# Side-chain recognition between an antibody and an HNH domain

The starting antibody covered a mixed surface on an HNH domain-containing protein from a Pseudonocardiales bacterium, where a tryptophan and several aliphatic side chains lay alongside charged residues. Every structure and every judgment of binding here came from computational prediction rather than measurement.

Target sequence: MLRDQLDPAAAIRHAETVCLDSGKTNRTPCWICGRPIRYARAAVHRLIGVADGGDPTDPDNLVPAHRSCAPVPNSRRW

Starting antibody Fv: VH: DVQLQESGPGLVKPSQSLSLTCTVTGYSITSGYDWNWIRQFPGNELEWMGYISDSGSTNYNPSLKSRISITRDTSKNQFFLQLNPVTTEDTATYYCARNHYLRRDFDYWGQGTLVTVSA VL: DIKMTQSPSLMSASPGEKVTMTCSASSSVFPVYWYQQKPRSSPKPWIYLNSKLASGVPARFSGSGSGTSYSLTISSMEAEDAATYYCQQVNRLITTFGAGTKLEIK

The predicted pose of the binder on its target:
């Protein structure tokens, strides 16, 4: 438990869980396409990437999206 | 250094078409941003009109959907607004602006161009 | 459709005074952005992602809020802060702005 709280990956997983739980409760649509999300299969995106100085655990930097709207080559953006 | 600049006629007659150009320098309109038209009425209210994405897909304010068209010319790095037909209620300052598809805030705006719709 | 209501529409403050203006949404929104606009100028990015200051924005500005209620605060008014402030949200890829709060210096 304590080691998981100090683990950067565990902190990221916790922040994502909080984002998805909030999105499910509020029925937040996909940030990328605007359509409803089936939250059992949702993904989390960062609005500011880590390479650009974004905090990967900041609740204000995380949004829910469809897994299919995740970054991939040759999509609208993903 | 990214710059956006609006151009087009400043006076348009009612029932005719409003056409504006946004010229973008310092950044390709095909690279990761949505390219927007936003207008400001004489009472200072802002209205988002719509965008054309980096891939060429469009999304319009439902209030304008029957009258608006946004297009682009990637070879000139320009995008365009057409609003047809117009009334005097379309008198406004027209801005072009960009947003990153994830963040959605408008980080660069043009200077704006006043369009008056008058008989 | 989400309606953004800014309050007050017009306010005045003396130098040094704390200023708070609000942006209310008809249903839960996230995130909220703020713009400053002075006469004869385009809107400028001011606060993004609820609370983060855009480049060059003085530290006396702050943003806060969640759900349906967001605010912009100036801890100590300065004359250069006189402007109109707009909030913005995006829902289902549709952007809406608040009607603005005009802030004047006394």
């Amino acid at each position: 438990m304590l080691r998981d709280q100090l683990d950067p990956a565990a902190a990221i997983r916790h922040a994502e869980t909080v984002c998805l739980d909030s999105g499910k409760t509020n029925r937040t649509p996909c940030w990328i396409c605007g359509r409803p999300i089936r939250y059992a299969r949702a993904a989390v995106h960062r609005l500011i990437g880590v390479a650009d100085g974004g905090d990967p655990t900041d609740p204000d930097n995380l949004v829910p999206a469809h897994r299919s709207c995740a970054p991939v080559p040759n999509s609208r953006r993903w | 250094d990214v710059q956006l600049q609006e151009s087009g006629p400043g006076l348009v007659k009612p029932s005719q078409s409003l056409s504006l150009t946004c010229t973008v320098t310092g950044y390709s309109i095909t690279s990761g941003y949505d390219w927007n038209w936003i207008r400001q009425f004489p009472g200072n209210e802002l209205e988002w009109m719509g965008y054309i994405s980096d891939s060429g897909s469009t999304n319009y304010n439902p209030s304008l959907k029957s009258r608006i068209s946004i297009t682009r010319d990637t070879s000139k790095n320009q995008f365009f607004l057409q609003l047809n037909p117009v009334t005097t209620e379309d008198t406004a300052t027209y801005y072009c602006a960009r947003n990153h598809y994830l963040r959605r805030d408008f980080d660069y705006w043009g200077q704006g161009t006043l369009v008056t719709v008058s008989a | 459709d989400i309606k953004m209501t800014q309050s007050p529409s017009l306010m005045s403050a003396s130098p040094g005074e704390k200023v708070t203006m609000t942006c209310s949404a008809s249903s839960s929104v996230f995130p909220v952005y703020w713009y400053q606009q002075k006469p004869r100028s385009s809107p400028k990015p001011w606060i993004y992602l609820n609370s983060k200051l855009a480049s060059g924005v003085p530290a006396r500005f702050s943003g806060s809020g969640s759900g349906t209620s967001y605010s912009l605060t100036i801890s100590s008014m300065e004359a250069e802060d006189a402007a109109t402030y707009y909030c913005q949200q995006v829902n289902r890829l549709i952007t809406t702005f608040g009607a603005g709060t005009k802030l004047e210096i006394k």

Binder residues are marked HC (heavy chain) or LC (light chain), and unmarked residues belong to the target. Numbering is sequential along each chain, not by an antibody scheme.

In the starting model, CDR-H3 and the light chain shared a nonpolar patch formed by W31, I32, L47 and I48. Salt bridges joined LC K52 to D58 and HC D34 to R76. Each variant was built on the running best and compared with it.

## 1. HC Y51T, HC Y101W and LC L49Y

Due to HC Y51T, HC Y101W and LC L49Y, the predicted interaction was severely undermined. HC Y101 in CDR-H3 had rested against I32 and R77, and LC L49 in CDR-L2 against L47 and I48, while HC Y51 had no stable contact. Larger rings may have crowded those sites, but the variant could not be placed reliably enough to tell.

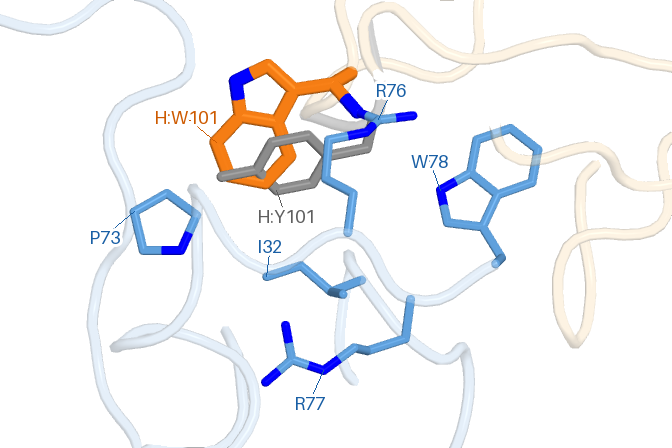
HC Y101W near I32, R76 and R77, with the old side chain in gray, the new one in orange and target residues in blue. Dashes in these pictures mark polar contacts in a single prediction; the description keeps to bonds found in a majority of the models.

## 2. HC Y101D, HC L102F and LC S51K

The variant with HC Y101D, HC L102F and LC S51K was set against the running best, and its predicted binding was inferior. HC Y101 and HC L102 had both covered I32, the latter also hydrogen-bonding to W31 through its backbone; LC S51 had only grazed D60. No dependable complex emerged, though a carboxylate would be a poor partner for an isoleucine.

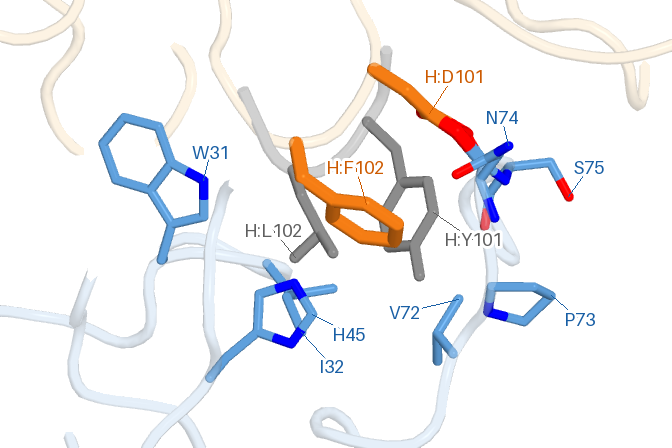
HC L102F and HC Y101D near W31, I32 and V72.

## 3. HC Y101I and LC P31V

The form carrying HC Y101I and LC P31V was predicted to grip the target about as tightly as the running best. HC I101 gave up the tyrosine's contacts with I32 and R77, while LC V31 in CDR-L1 kept W31 and added L47. Nearby, LC F30 exchanged D60 for C19, T28 and P64. Gains and losses may have cancelled, and neither replacement was kept.

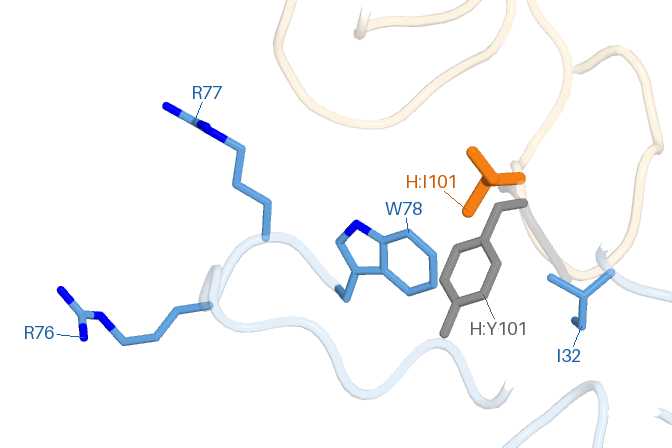
HC Y101I near I32, R76 and R77.

## 4. HC Y101I and LC Y48M

With HC Y101I and LC Y48M, predicted binding deteriorated, and the binder's position became uncertain. LC Y48, a framework residue, had lain against I48. Since HC Y101I had been tolerated in variant 3, exchanging this second ring for a flexible methionine was the likelier cause, although LC P31V might have masked a cost there.

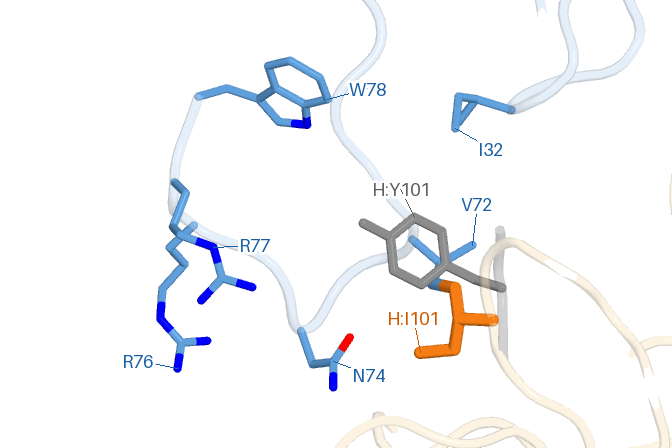
HC Y101I near I32, V72 and R77.

## 5. LC Y33R and LC L93A

Due to LC Y33R and LC L93A, the modelled interaction was greatly weakened. LC Y33 in CDR-L1 had brushed W31, and LC L93 in CDR-L3 had touched C33. A new charge near the tryptophan or a shortened side chain could each have mattered, but no trustworthy structure was obtained. The starting design remained the running best.

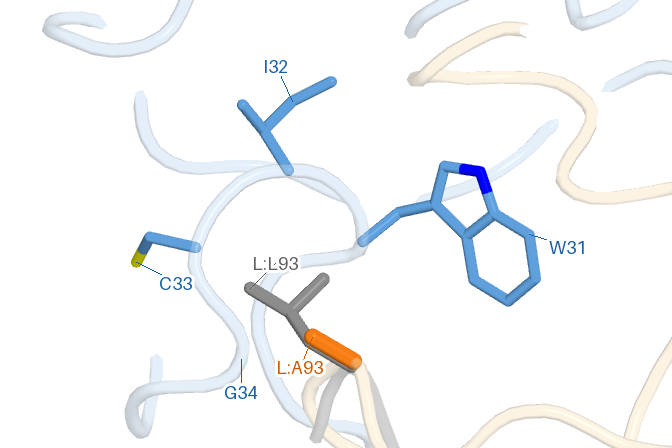
LC L93A near I32, C33 and G34, with the variant superimposed on the earlier design's pose.

## 6. LC S28F and LC R92Q

Set against the running best, the variant with LC S28F and LC R92Q showed far superior predicted binding. In CDR-L1, LC S28 had made no lasting contact, whereas phenylalanine reached the helix residue N26, plausibly by offering a longer, broader surface. LC Q92 in CDR-L3 relinquished the arginine's contacts with P29 and G34.

The binder also shifted. HC R104 gained a hydrogen bond to the W31 backbone, LC P31 met L47 and LC L49 met N61, while HC Y101 left I32 and LC L93 left C33. Neither replacement could be credited alone, and both were carried forward.

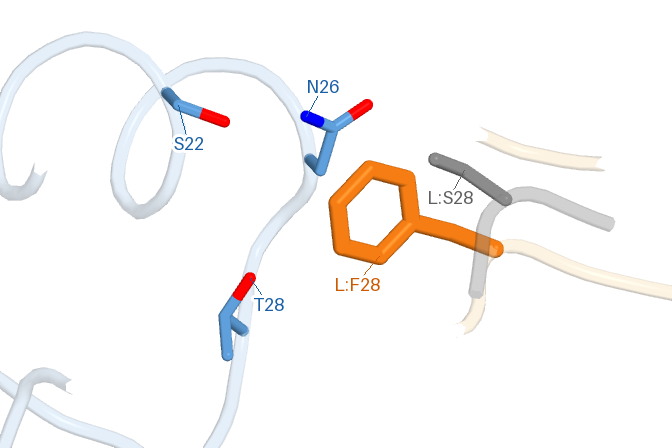
LC S28F near S22, N26 and T28.

## 7. HC R103Q and LC F30H

The form with HC R103Q and LC F30H was predicted to grip the target more tightly. In CDR-H3, glutamine preserved the arginine's contacts with L47 and I48 and added a hydrogen bond to the L47 backbone. In CDR-L1, phenylalanine had leaned on D60 and V63; histidine stayed against D60 and hydrogen-bonded to the backbone of D60 and L62. Both replacements apparently supplied partners for exposed main-chain groups, and both entered the running best.

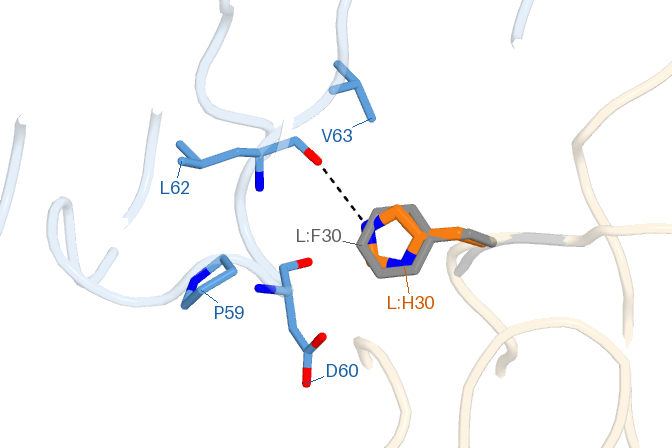
LC F30H near D60, L62 and V63.

## 8. HC N99S, HC R104K and LC L93R

With HC N99S, HC R104K and LC L93R, predicted binding improved. In CDR-H3, HC position 99 made no persistent contact before or after, and HC K104 reproduced the arginine's packing and backbone hydrogen bond at W31. LC L93 had come to lie against W78, whereas LC R93 touched C33.

The binder moved again, bringing HC S53 of CDR-H2 against N74 and letting HC D54 hydrogen-bond to the side chain and backbone of S75. The gain may therefore have arisen away from the replaced residues. All three replacements were retained.

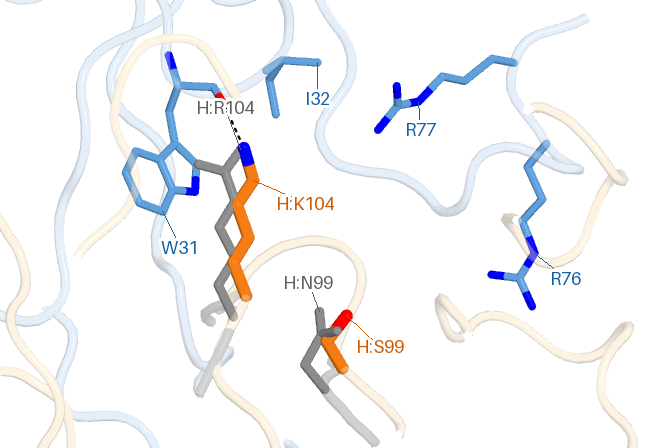
HC R104K and HC N99S near W31, I32, R76 and R77.

## 9. HC D54S and LC F28M

Due to HC D54S and LC F28M, the predicted interaction was undermined. HC D54 had hydrogen-bonded to the backbone of N74 and S75 and to the S75 side chain, but the shorter serine merely skimmed P73. Neighboring CDR-H2 serines lost contacts too, although HC Y101 gained a hydrogen bond to the P71 backbone. LC M28 still reached N26, so the disrupted CDR-H2 network seemed the likelier explanation.

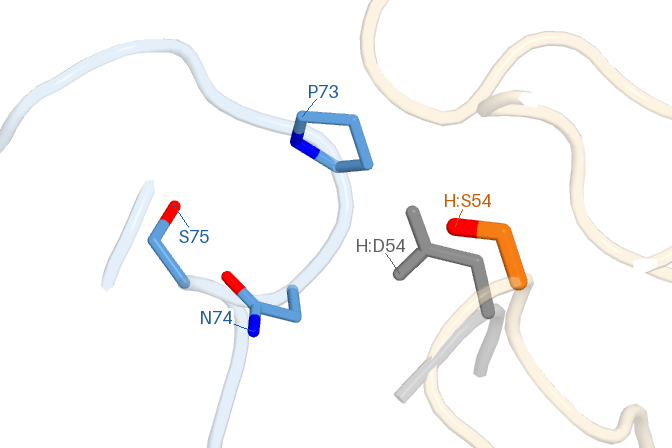
HC D54S near P73, N74 and S75.

## 10. HC L102E, LC H30N and LC N50S

The variant with HC L102E, LC H30N and LC N50S proved far inferior to the running best in predicted binding, and its placement was unresolved. HC L102 had sat against L47 and P71, nonpolar surroundings ill suited to glutamate. LC H30 and LC N50 had both hydrogen-bonded to D60, which shorter side chains might have failed to reach.

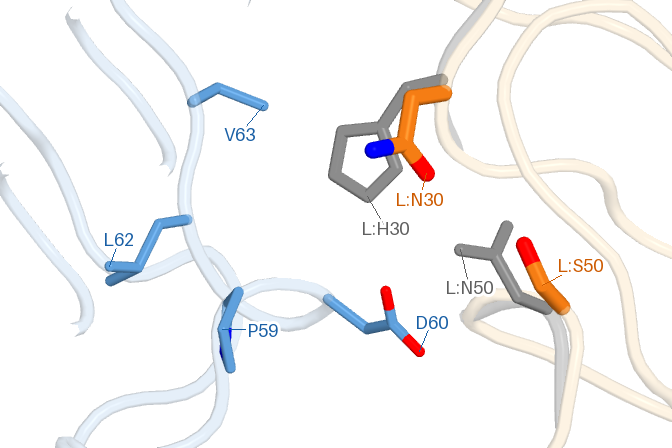
LC H30N and LC N50S near D60 and L62, with the variant superimposed on the earlier design's pose.

## 11. HC D54F and LC R93Y

The form bearing HC D54F and LC R93Y was predicted to grip the target less tightly. Phenylalanine lay against P73 but could not replace the aspartate's hydrogen bonds, and HC S53 and HC S55 lost N74. LC Y93 touched W78 instead of C33. New hydrogen bonds from HC Y101 and LC Q92 to the backbone at P71 and G34, respectively, apparently did not compensate.

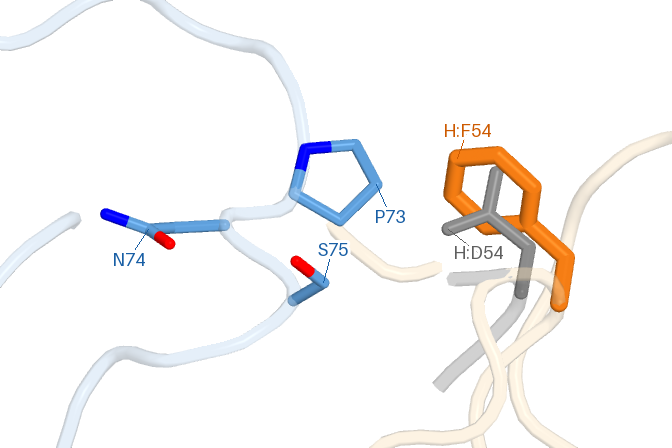
HC D54F near P73, N74 and S75.

## 12. HC D54S and LC H30Q

With HC D54S and LC H30Q, predicted binding declined. HC S54 again lacked the aspartate's hydrogen bonds, only brushing P73 and N74. LC Q30 made glancing contact with W31, P59 and D60 without reproducing the histidine's backbone bonds, suggesting that ring geometry mattered as well as polarity. LC R93 gained a hydrogen bond to the I32 backbone, but two polar anchors had loosened.

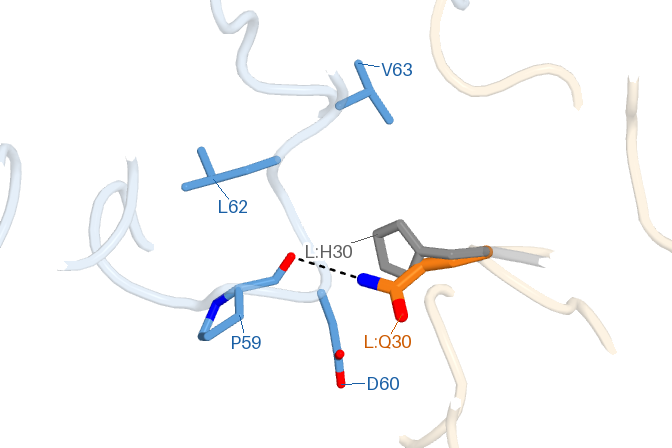
LC H30Q near P59, D60 and L62.

## 13. LC H30E, LC N50H and LC Q92R

Due to LC H30E, LC N50H and LC Q92R, the computed interaction was badly undermined, with no credible binding mode. The first two replacements altered the hydrogen-bonding partners of D60, and the third restored arginine where glutamine had settled against P29. Repulsion between the new glutamate and D60 was a plausible but untested cause.

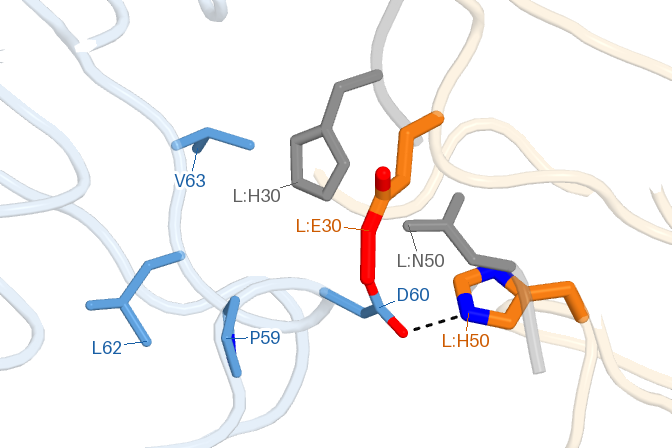
LC H30E and LC N50H near D60, L62 and V63.

## 14. HC G32S and LC K52R

The variant with HC G32S and LC K52R was practically indistinguishable from the running best in predicted binding. In CDR-H1, serine made fuller contact with P73 than glycine had. In CDR-L2, arginine preserved the lysine's salt bridge to D58, suggesting that either positive side chain served. Neither replacement was adopted.

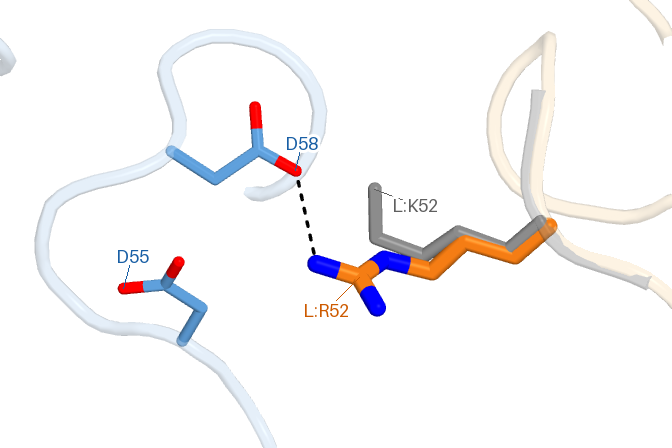
LC K52R near D55 and D58.

## 15. HC L102G, LC F28W and LC N50R

The form with HC L102G, LC F28W and LC N50R was predicted to grip the target far less tightly. HC G102 lost the leucine's contacts with L47 and P71 and its backbone bond to W31. LC W28 left N26 for T28, P29 and W31, while LC R50 turned a hydrogen bond with D60 into a salt bridge. The binder shifted, and HC D54 lost its bonds to the N74 and S75 backbone. The new charge pairing seemingly could not offset these losses.

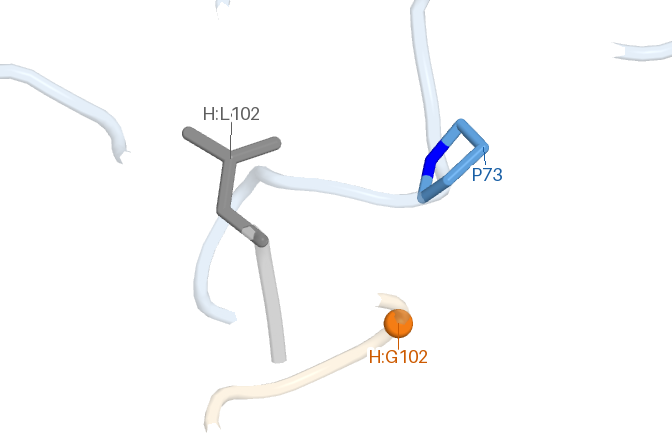
HC L102G near P73, with the old binder superimposed on the new pose.

## 16. HC S55M and LC F28N

With HC S55M and LC F28N, predicted binding deteriorated sharply. In CDR-H2, methionine still touched N74 and S75 but lacked the serine's hydrogen bond to N74, and HC D54 and HC S57 also lost bonds to that residue. LC N28 hydrogen-bonded to N26 in place of the ring's packing. Either a disturbed polar network or the loss of aromatic surface could have been responsible.

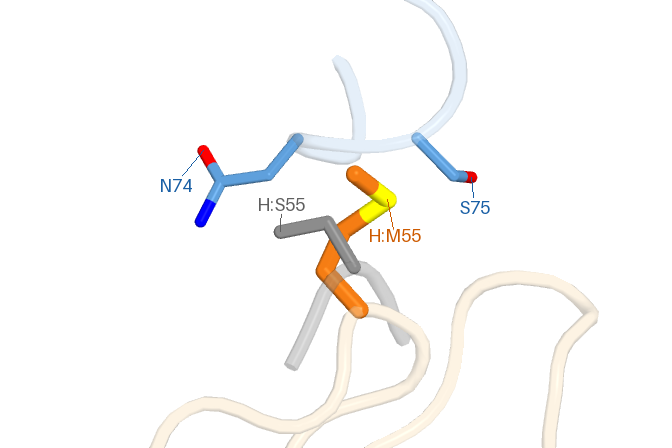
HC S55M near N74 and S75.

## 17. HC Y101N and LC F28S

Due to HC Y101N and LC F28S, the predicted interaction was greatly undermined. HC Y101 had covered V72 and P73, whereas asparagine only grazed P73, and LC S28 no longer reached N26. The binder shifted, bringing HC H100 and HC Q103 against S75 but breaking the bonds from HC D54 to the target backbone. The two rings may together have held the binder in register.

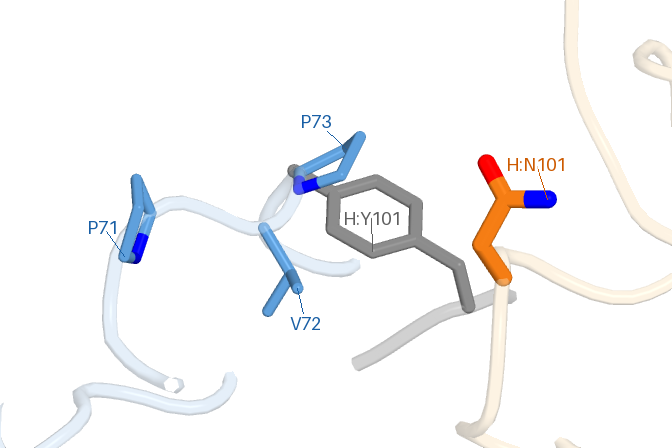
HC Y101N near P71, V72 and P73.

## The resulting design

Variant 8 was the best overall, with a confidently modelled interface and far better predicted binding than the start. It carried HC N99S, HC R103Q, HC R104K, LC S28F, LC F30H, LC R92Q and LC L93R.

Final sequence: VH: DVQLQESGPGLVKPSQSLSLTCTVTGYSITSGYDWNWIRQFPGNELEWMGYISDSGSTNYNPSLKSRISITRDTSKNQFFLQLNPVTTEDTATYYCARSHYLQKDFDYWGQGTLVTVSA VL: DIKMTQSPSLMSASPGEKVTMTCSASSFVHPVYWYQQKPRSSPKPWIYLNSKLASGVPARFSGSGSGTSYSLTISSMEAEDAATYYCQQVNQRITTFGAGTKLEIK

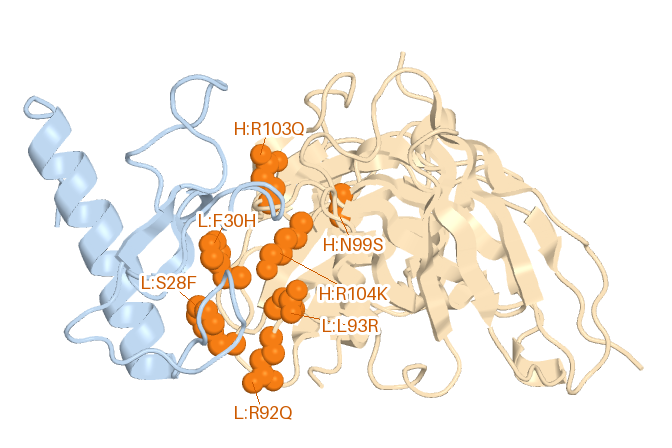
The whole final complex, with the target in pale blue, the binder in pale orange and side chains that differ from the start as orange spheres.

## What the target asked of a binder

The predictions favored nonpolar cover over W31, L47 and I48, supplied by HC L102, LC P31, LC Y48 and LC L49, with HC Q103 alongside and HC K104 bonding to the W31 backbone. They also favored aromatic rings on either flank: LC F28 against N26, and HC Y101 against V72 and P73.

The polar edges called for closely matched partners. At N74 and S75, the models preferred HC D54 supported by small serines. Around D60 they preferred LC H30 and LC N50, and at D58 either lysine or arginine at LC position 52.

The predictions disfavored variants that removed the HC D54 carboxylate, enlarged HC S55, replaced HC L102, LC F28 or LC H30, or put an acid near D60. Because replacements always came in groups, these preferences remained inferences. An added hydrogen bond or salt bridge did not assure better predicted binding when established contacts were lost with it.